Researcher: One tyrosine on the target catches the eye, an aromatic ring that several parts of the binder reach at once. The target is a YCII-related domain-containing protein from Flaviaesturariibacter, and the binder is a nanobody.
Target: MFLINLTYRVAPDEVDRHLDAHRVFLERGYADGHFICSGPKAPRTGGIILARGDYDSIMRLIAEDPFYVHSVAEYHLQEFQPTMWAKGFDLTPGPSPGGEG
Starting nanobody: QVQLVESGGGLVQPGGSLRLSCAASRSISDFDLVGWYRQAPGKERESVASHTRRGSPKYADSVKGRFTISRDNAKNTVYLQMNSLKPEDTAVYYCTTLNGRRGSLSWGQGTQVTVSS

In silico complex, binder last:
């Protein structure tokens, strides 16, 4: 699994200009089963995406992210292997269930 | 941390060809994603071509069949071969690289391509 850490490099107004298109990108990632959950950081200095799949497939998705295309954010991917989780925990809060994990 | 230097831009007639080069200060085998982007005056930056480490290259519809992205690992260089150039290809072209594990995103300073009859 990957934790995708986005750090904004532009002012909030510029982030907001691309936010709707970024959400479309997120919806594609959820629909194809790569994205488990995502949200803004507190404070709003970036965002986090929890993802699964092979690394190259995740990089192909990032290449289409408006936040990447327009230099809105920098990306750091931390790989980890989950070995523990809450009983009955579903990592995918959206319509794309995490059925393999 | 990674230095990128684009070159090969210039003035060219419609129907002509150019090859853009992006020389990296680090081995290009370290990059998970490489790309070429362009920005025309008064327009938003747009993707032209991208290539993941293991995937096939991807192209914008406006350049398919005319442009080719490639790598030369021995020279640490990414290329964009541009054929059958049109006036609408006029823009500043930027090379990008990403190593997601190191959190290293780089952009070059850009190279101007002008297609004018």
């Amino acid at each position: 699994m990957f934790l995708i850490n986005l750090t904004y490099r532009v002012a909030p107004d510029e982030v907001d200009r691309h936010l709707d298109a970024h959400r479309v990108f997120l919806e594609r990632g959820y629909a194809d089963g790569h994205f488990i959950c995502s949200g803004p950081k507190a404070p709003r200095t970036g965002g986090i995406i929890l993802a699964r799949g092979d690394y190259d497939s995740i990089m192909r998705l990032i290449a289409e992210d408006p936040f990447y295309v327009h230099s809105v954010a920098e990306y750091h991917l931390q790989e980890f292997q989950p070995t523990m989780w809450a009983k009955g925990f579903d990592l995918t809060p959206g319509p794309s269930p995490g059925g393999e994990g | 941390q990674v230095q990128l230097v684009e070159s090969g831009g210039g003035l060219v007639q419609p129907g002509g060809s150019l090859r853009l080069s992006c020389a990296a200060s680090r081995s290009i085998s370290d990059f998970d994603l490489v790309g070429w982007y362009r920005q025309a005056p008064g327009k938003e930056r747009e993707s032209v071509a991208s290539h993941t480490r293991r995937g096939s290259p991807k192209y914008a519809d406006s350049v398919k069949g005319r442009f080719t992205i490639s790598r030369d690992n021995a020279k640490n260089t990414v290329y964009l071969q541009m054929n059958s150039l049109k006036p609408e290809d006029t823009a500043v072209y930027y090379c990008t690289t990403l190593n997601g594990r190191r959190g290293s995103l780089s952009w070059g300073q850009g190279t101007q391509v002008t297609v004018s009859s």
Numbering runs sequentially along each chain. The tyrosine is Y68. What surrounds it?

Modeller: Five nanobody residues: L33 in CDR1, Y37 in the framework, and T96, L98 and L105 in CDR3. Nearby, CDR2 gathers around the target's D56: T52 hydrogen-bonds to it, as do the backbones of R53, R54 and G55. K58 forms a salt bridge with the target's E64, and the backbone of G100 pairs with that of the target's L77. These structures, and every statement about binding, are computed predictions, not laboratory results.

Researcher: Trial 1 is G55T, in CDR2. What does it do?

Modeller: The predicted effect is neutral, so the running best stays as it is. G55 offers D56 a backbone hydrogen bond; T55 packs against D56 instead. One modest contact seems to replace another.

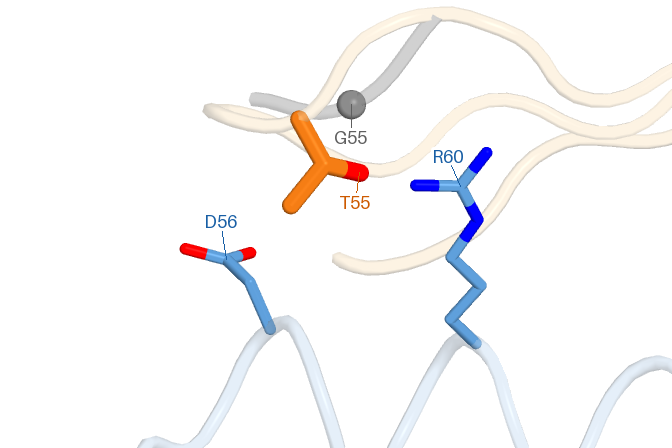
G55T near the target's D56 and R60, with the old side chain gray, the new one orange and the target's residues blue. In every panel, a dashed line is a polar contact in that particular model; the description keeps to bonds found in a majority of the models.

Researcher: Trial 2 pairs L33F in CDR1 with R54Y in CDR2. How does the pair fare?

Modeller: No real change in binding is predicted, and the pair is not kept. L33 packs on the target's A63 and Y68, while F33 keeps only A63. Y54 loses the backbone hydrogen bond to D56. Elsewhere, S50 gains a hydrogen bond to the target's R60, which may offset some of the loss.

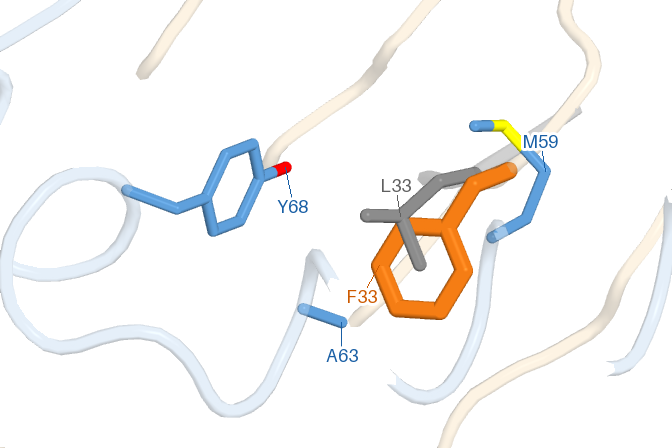
L33F beside the target's M59, A63 and Y68.

Researcher: Trial 3 is T52K, in the middle of CDR2. What happens there?

Modeller: It is expected to hurt, and the running best stands. T52 hydrogen-bonds to D56 and packs on the target's M59 and R60. The model cannot place K52 with confidence; lysine is larger than threonine and may not fit the same spot.

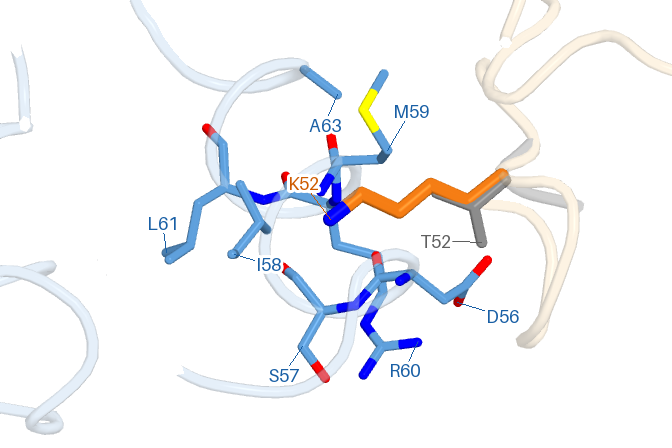
T52K laid onto the earlier design's pose, near the target's D56, M59 and R60.

Researcher: Trial 4 makes two CDR3 replacements, L98Y and S104A. What is the result?

Modeller: The predicted effect is negative, so neither is carried forward. L98 packs on M59, Y68 and Y75 of the target, whereas S104 is only loosely near Y75. Neither new side chain has a reliable position. Tyrosine's polar hydroxyl may suit this largely hydrophobic patch poorly, but the trial cannot separate the two replacements.

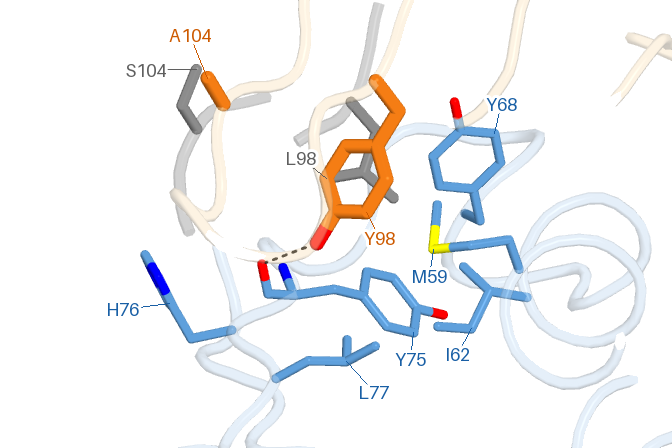
L98Y and S104A near the target's M59, Y68 and Y75.

Researcher: Trial 5 combines T52K with G103M in CDR3. Does the combination change the picture?

Modeller: It is predicted to weaken binding, and the running best is unchanged. T52K is already unfavorable alone, so the share of G103M is unknown. G103 lies near the target's Y75 and H76 with little contact, and neither replacement settles into a dependable pose.

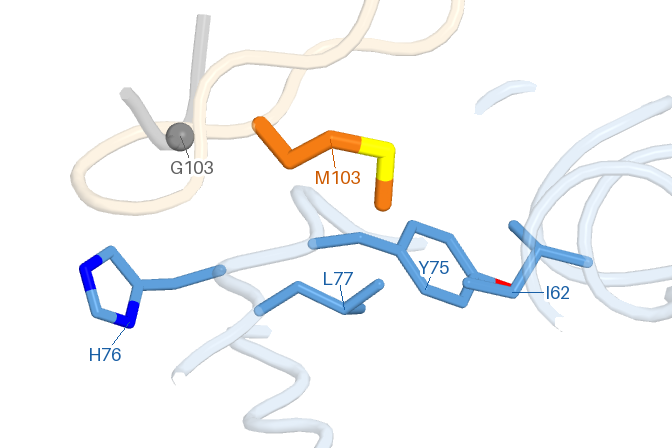
G103M near the target's Y75, H76 and L77.

Researcher: Trial 6 is S50I, at the start of CDR2. What does isoleucine do?

Modeller: It is expected to help, and S50I joins the running best. S50 has little contact with A63, while I50 packs on it, probably because a hydrophobic side chain suits alanine better. Y37 and R45 also shift their contacts, but they do the same in the neutral G55T trial, so those shifts are unlikely to be the cause.

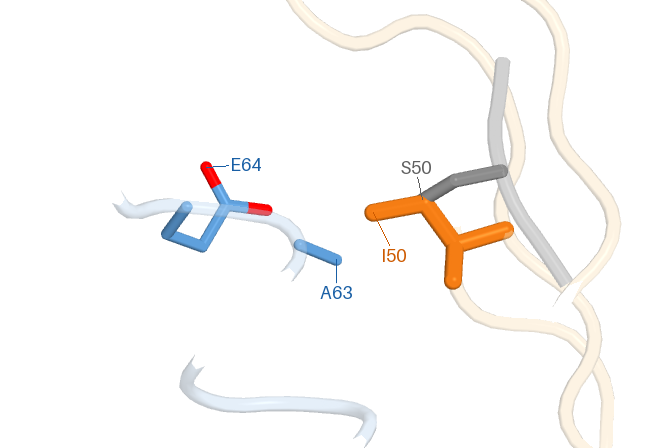
S50I beside the target's A63 and E64.

Researcher: Trial 7 pairs S56T in CDR2 with L98I in CDR3. How does it compare?

Modeller: The predicted effect is negative, and both are dropped. The contacts do not explain it well: I98 packs on M59 as well as Y68, where L98 in this design holds only Y68. L33 loses Y68, and position 56 makes little contact either way.

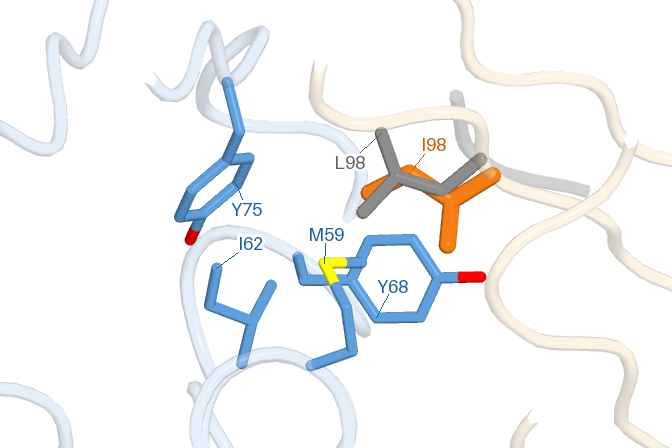
L98I near the target's M59, I62, Y68 and Y75.

Researcher: Trial 8 joins T52I in CDR2 to G100Y in CDR3. What follows?

Modeller: Binding is predicted to weaken greatly, so the running best stays. T52 now hydrogen-bonds to both D56 and R60, which isoleucine's side chain cannot do. G100 contributes backbone hydrogen bonds to the target's Y55 and L77. Neither new residue is placed with confidence, and the damage cannot be divided between them.

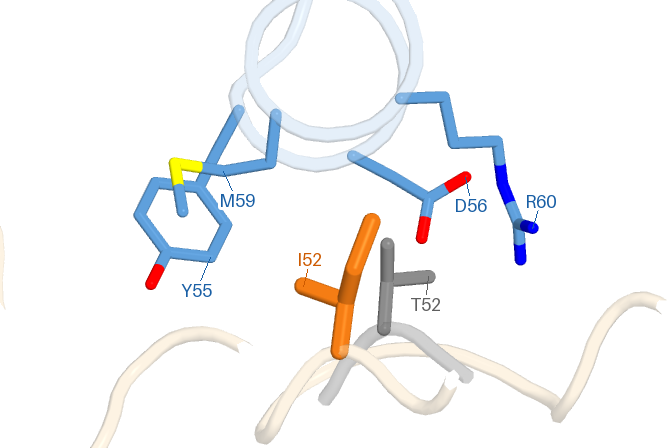
T52I near the target's Y55, D56, M59 and R60.

Researcher: Trial 9 makes D32M in CDR1 and R54F in CDR2. What is the outcome?

Modeller: The pair is expected to hurt badly and is not adopted. D32 hydrogen-bonds to Y55 and packs on Y55 and M59; R54 holds D56 through its backbone. Both replacements lack a trustworthy pose. Methionine gives up aspartate's charge and polarity, a plausible loss beside Y55, though R54F may contribute too.

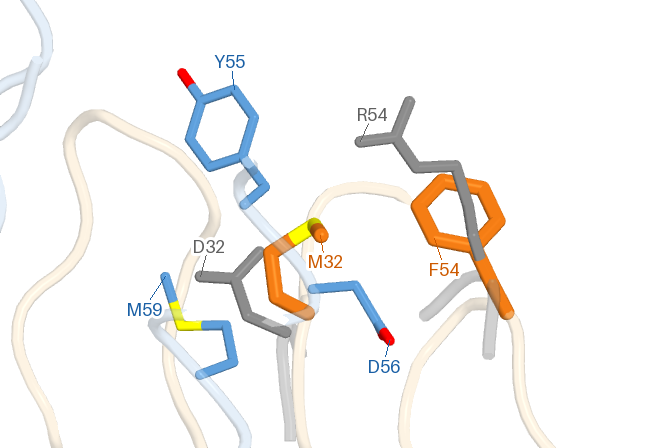
D32M and R54F near the target's Y55, D56 and M59.

Researcher: Trial 10 enlarges two neighbors, with L33W in CDR1 and I50M in CDR2. Does the added size matter?

Modeller: The predicted effect is negative, and the running best keeps L33 and I50. Yet both new side chains touch more: W33 reaches M59, A63 and Y68, and M50 reaches M59, R60 and A63. Meanwhile T52 loses its hydrogen bond to R60, and R53 and R54 lose theirs to D56. The added bulk may disturb CDR2's polar contacts.

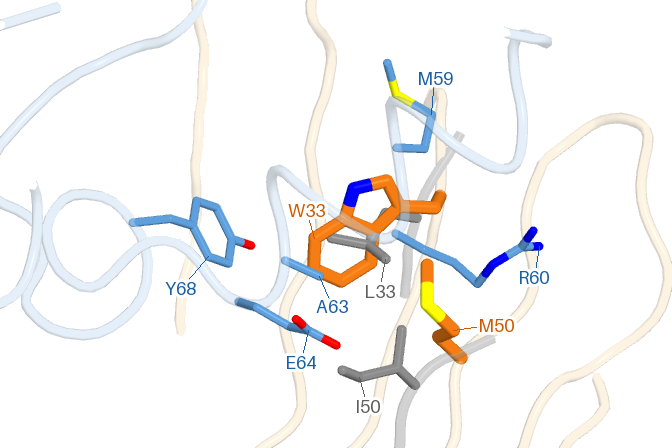
L33W and I50M near the target's M59, R60, A63 and Y68.

Researcher: Trial 11 combines N99G and L105S, both in CDR3. What changes?

Modeller: The pair is predicted to weaken binding and goes no further. Position 99 has no steady target contact before or after. S105 still packs on Y68 and adds Y75, including hydrogen bonds to its backbone, but L33 loses Y68 and R53 loses D56. Serine's small, polar side chain may be a poor substitute for leucine's hydrophobic one.

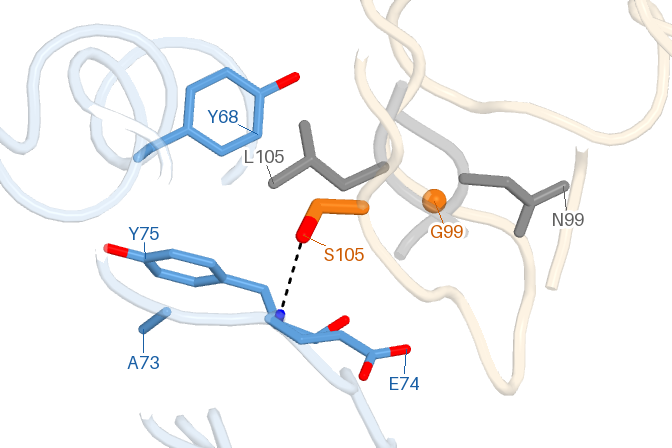
L105S and N99G near the target's Y68, A73, E74 and Y75.

Researcher: Trial 12 returns to CDR3 with L98W and S104Y. How do these two do together?

Modeller: They are expected to help, and both enter the running best. L98 packs on Y68 alone; W98 packs on M59, I62, Y68, Y75 and L77, and its side chain hydrogen-bonds to the backbone of Y75. A large aromatic surface probably suits this patch. Y104 has no steady target contact, but its share remains untested.

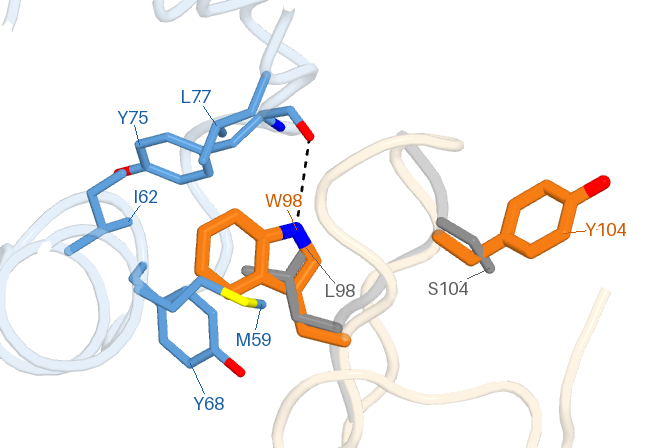
L98W and S104Y near the target's M59, I62, Y68, Y75 and L77.

Researcher: Trial 13 pairs L33P in CDR1 with G100L in CDR3. What does the model say?

Modeller: A large negative effect is predicted, so the running best is kept. L33 now packs on M59, and G100 still makes its backbone hydrogen bonds to Y55 and L77. Neither replacement has a confident position. Proline's rigidity may disturb CDR1, but G100L could be equally responsible.

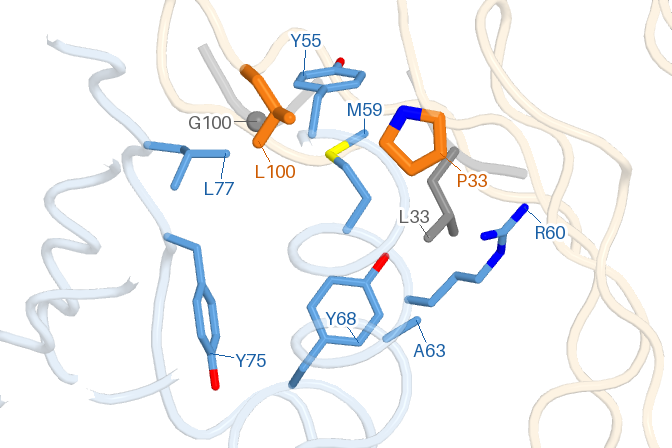
G100L and L33P near the target's Y55, M59, Y68 and L77.

Researcher: Trial 14 is G103V alone, in CDR3. What does a side chain do there?

Modeller: It is expected to hurt greatly, and G103 stays. V103 packs on H76, which G103 scarcely contacts, but L105 loses Y75. Valine's extra bulk may strain the loop; the contacts alone do not account for so large an effect.

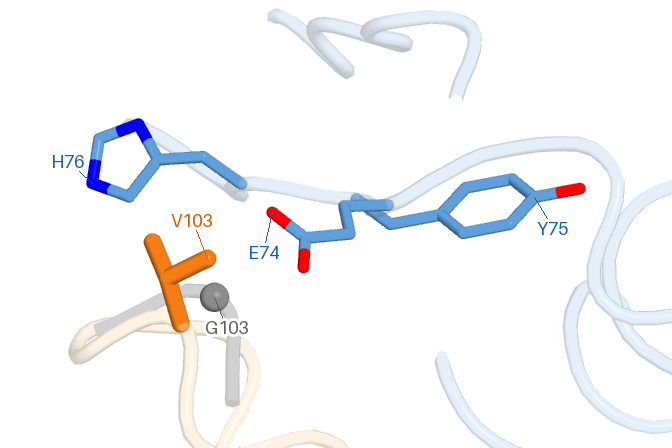
G103V near the target's E74, Y75 and H76.

Researcher: Trial 15 is L105A, also alone. How much does that side chain matter?

Modeller: A great deal: binding is predicted to weaken sharply, and L105 remains. L105 packs on Y68 and Y75, but A105 reaches only Y68. W98 loses its hydrogen bond to Y75, and R53 and R54 lose theirs to D56. Alanine probably offers too little hydrophobic surface.

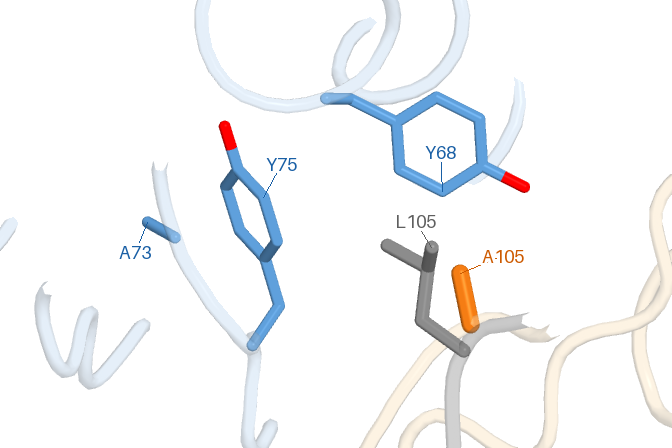
L105A near the target's Y68, A73 and Y75.

Researcher: Trial 16 revisits CDR2 with G55R. What does arginine do at this position?

Modeller: The predicted effect is positive, and G55R is carried forward. G55 sits near R60 with little contact. R55 forms a salt bridge with the target's D54, hydrogen-bonds to S57 and packs on D56 and R60, while its backbone hydrogen-bonds to R60. Opposite charges at D54 likely help, something the neutral threonine could not supply.

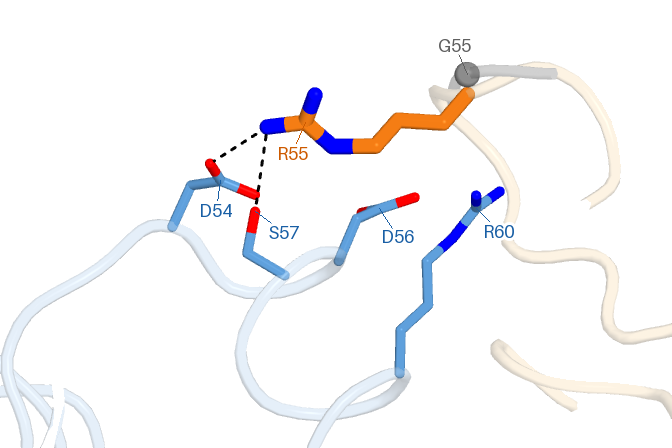
G55R near the target's D54, D56, S57 and R60.

Researcher: Trial 17 is T52Y, in CDR2. Does an aromatic residue work there?

Modeller: It is expected to hurt severely, and T52 is retained. T52 bonds to D56 and R60 and packs on both and on M59; Y52 packs only on R60. R53 and R54 also lose D56, and R55 is left close to R60, a like charge. Tyrosine is probably too large for this spot.

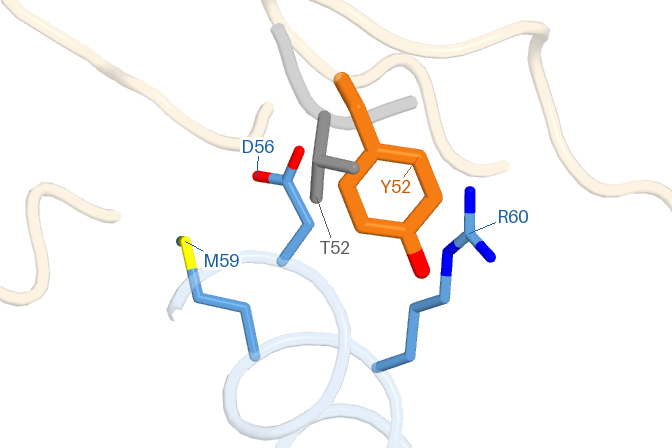
T52Y near the target's D56, M59 and R60.

Researcher: Trial 18 is R102S, in CDR3. What does it change?

Modeller: Essentially nothing in predicted binding, so it is not adopted. Both R102 and S102 lie near the target's H76 with hardly any contact, which fits a neutral result.

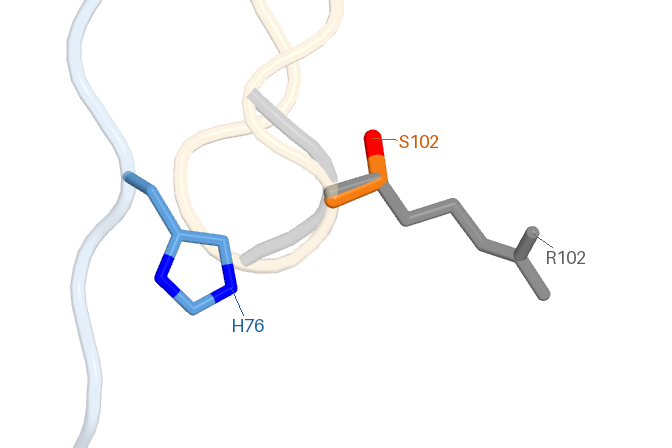
R102S near the target's H76.

Researcher: Which design ends up best overall?

Modeller: The one from trial 16, carrying S50I, G55R, L98W and S104Y. It is predicted to bind much more strongly than the start, with moderate confidence in its interface.
Final nanobody: QVQLVESGGGLVQPGGSLRLSCAASRSISDFDLVGWYRQAPGKERESVAIHTRRRSPKYADSVKGRFTISRDNAKNTVYLQMNSLKPEDTAVYYCTTWNGRRGYLSWGQGTQVTVSS

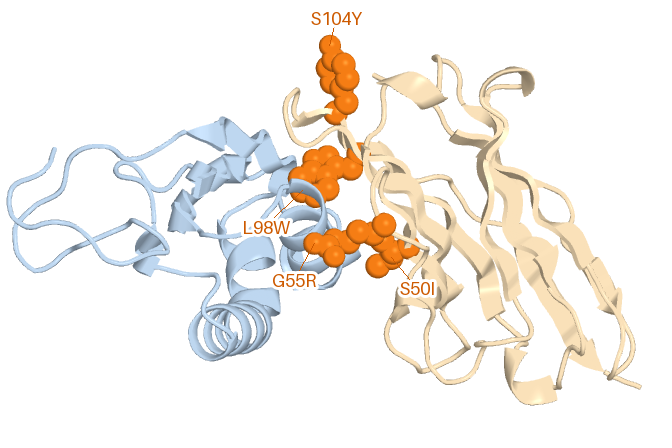
The whole final complex, with the target pale blue, the binder pale orange and the side chains that differ from the start as orange spheres.

Researcher: What, then, does this target want from a binder?

Modeller: The predictions favor two cooperating regions. Around D54, D56 and R60, CDR2 needs polar contacts: threonine at 52, where lysine and tyrosine each fail alone, and arginine at 55 to meet D54. Isoleucine at 50 adds compact hydrophobic contact with A63.

Around M59, Y68 and Y75, CDR3 needs hydrophobic surface: leucine at 105, and tryptophan at 98, though tryptophan is tested only alongside S104Y. Keep glycine at 103, where valine alone is very unfavorable. Keeping G100 and D32 also looks prudent, but their replacements appear only in pairs.

Avoid trading CDR2's hold on D56 for extra bulk, as L33W with I50M suggests. More contacts do not guarantee stronger predicted binding.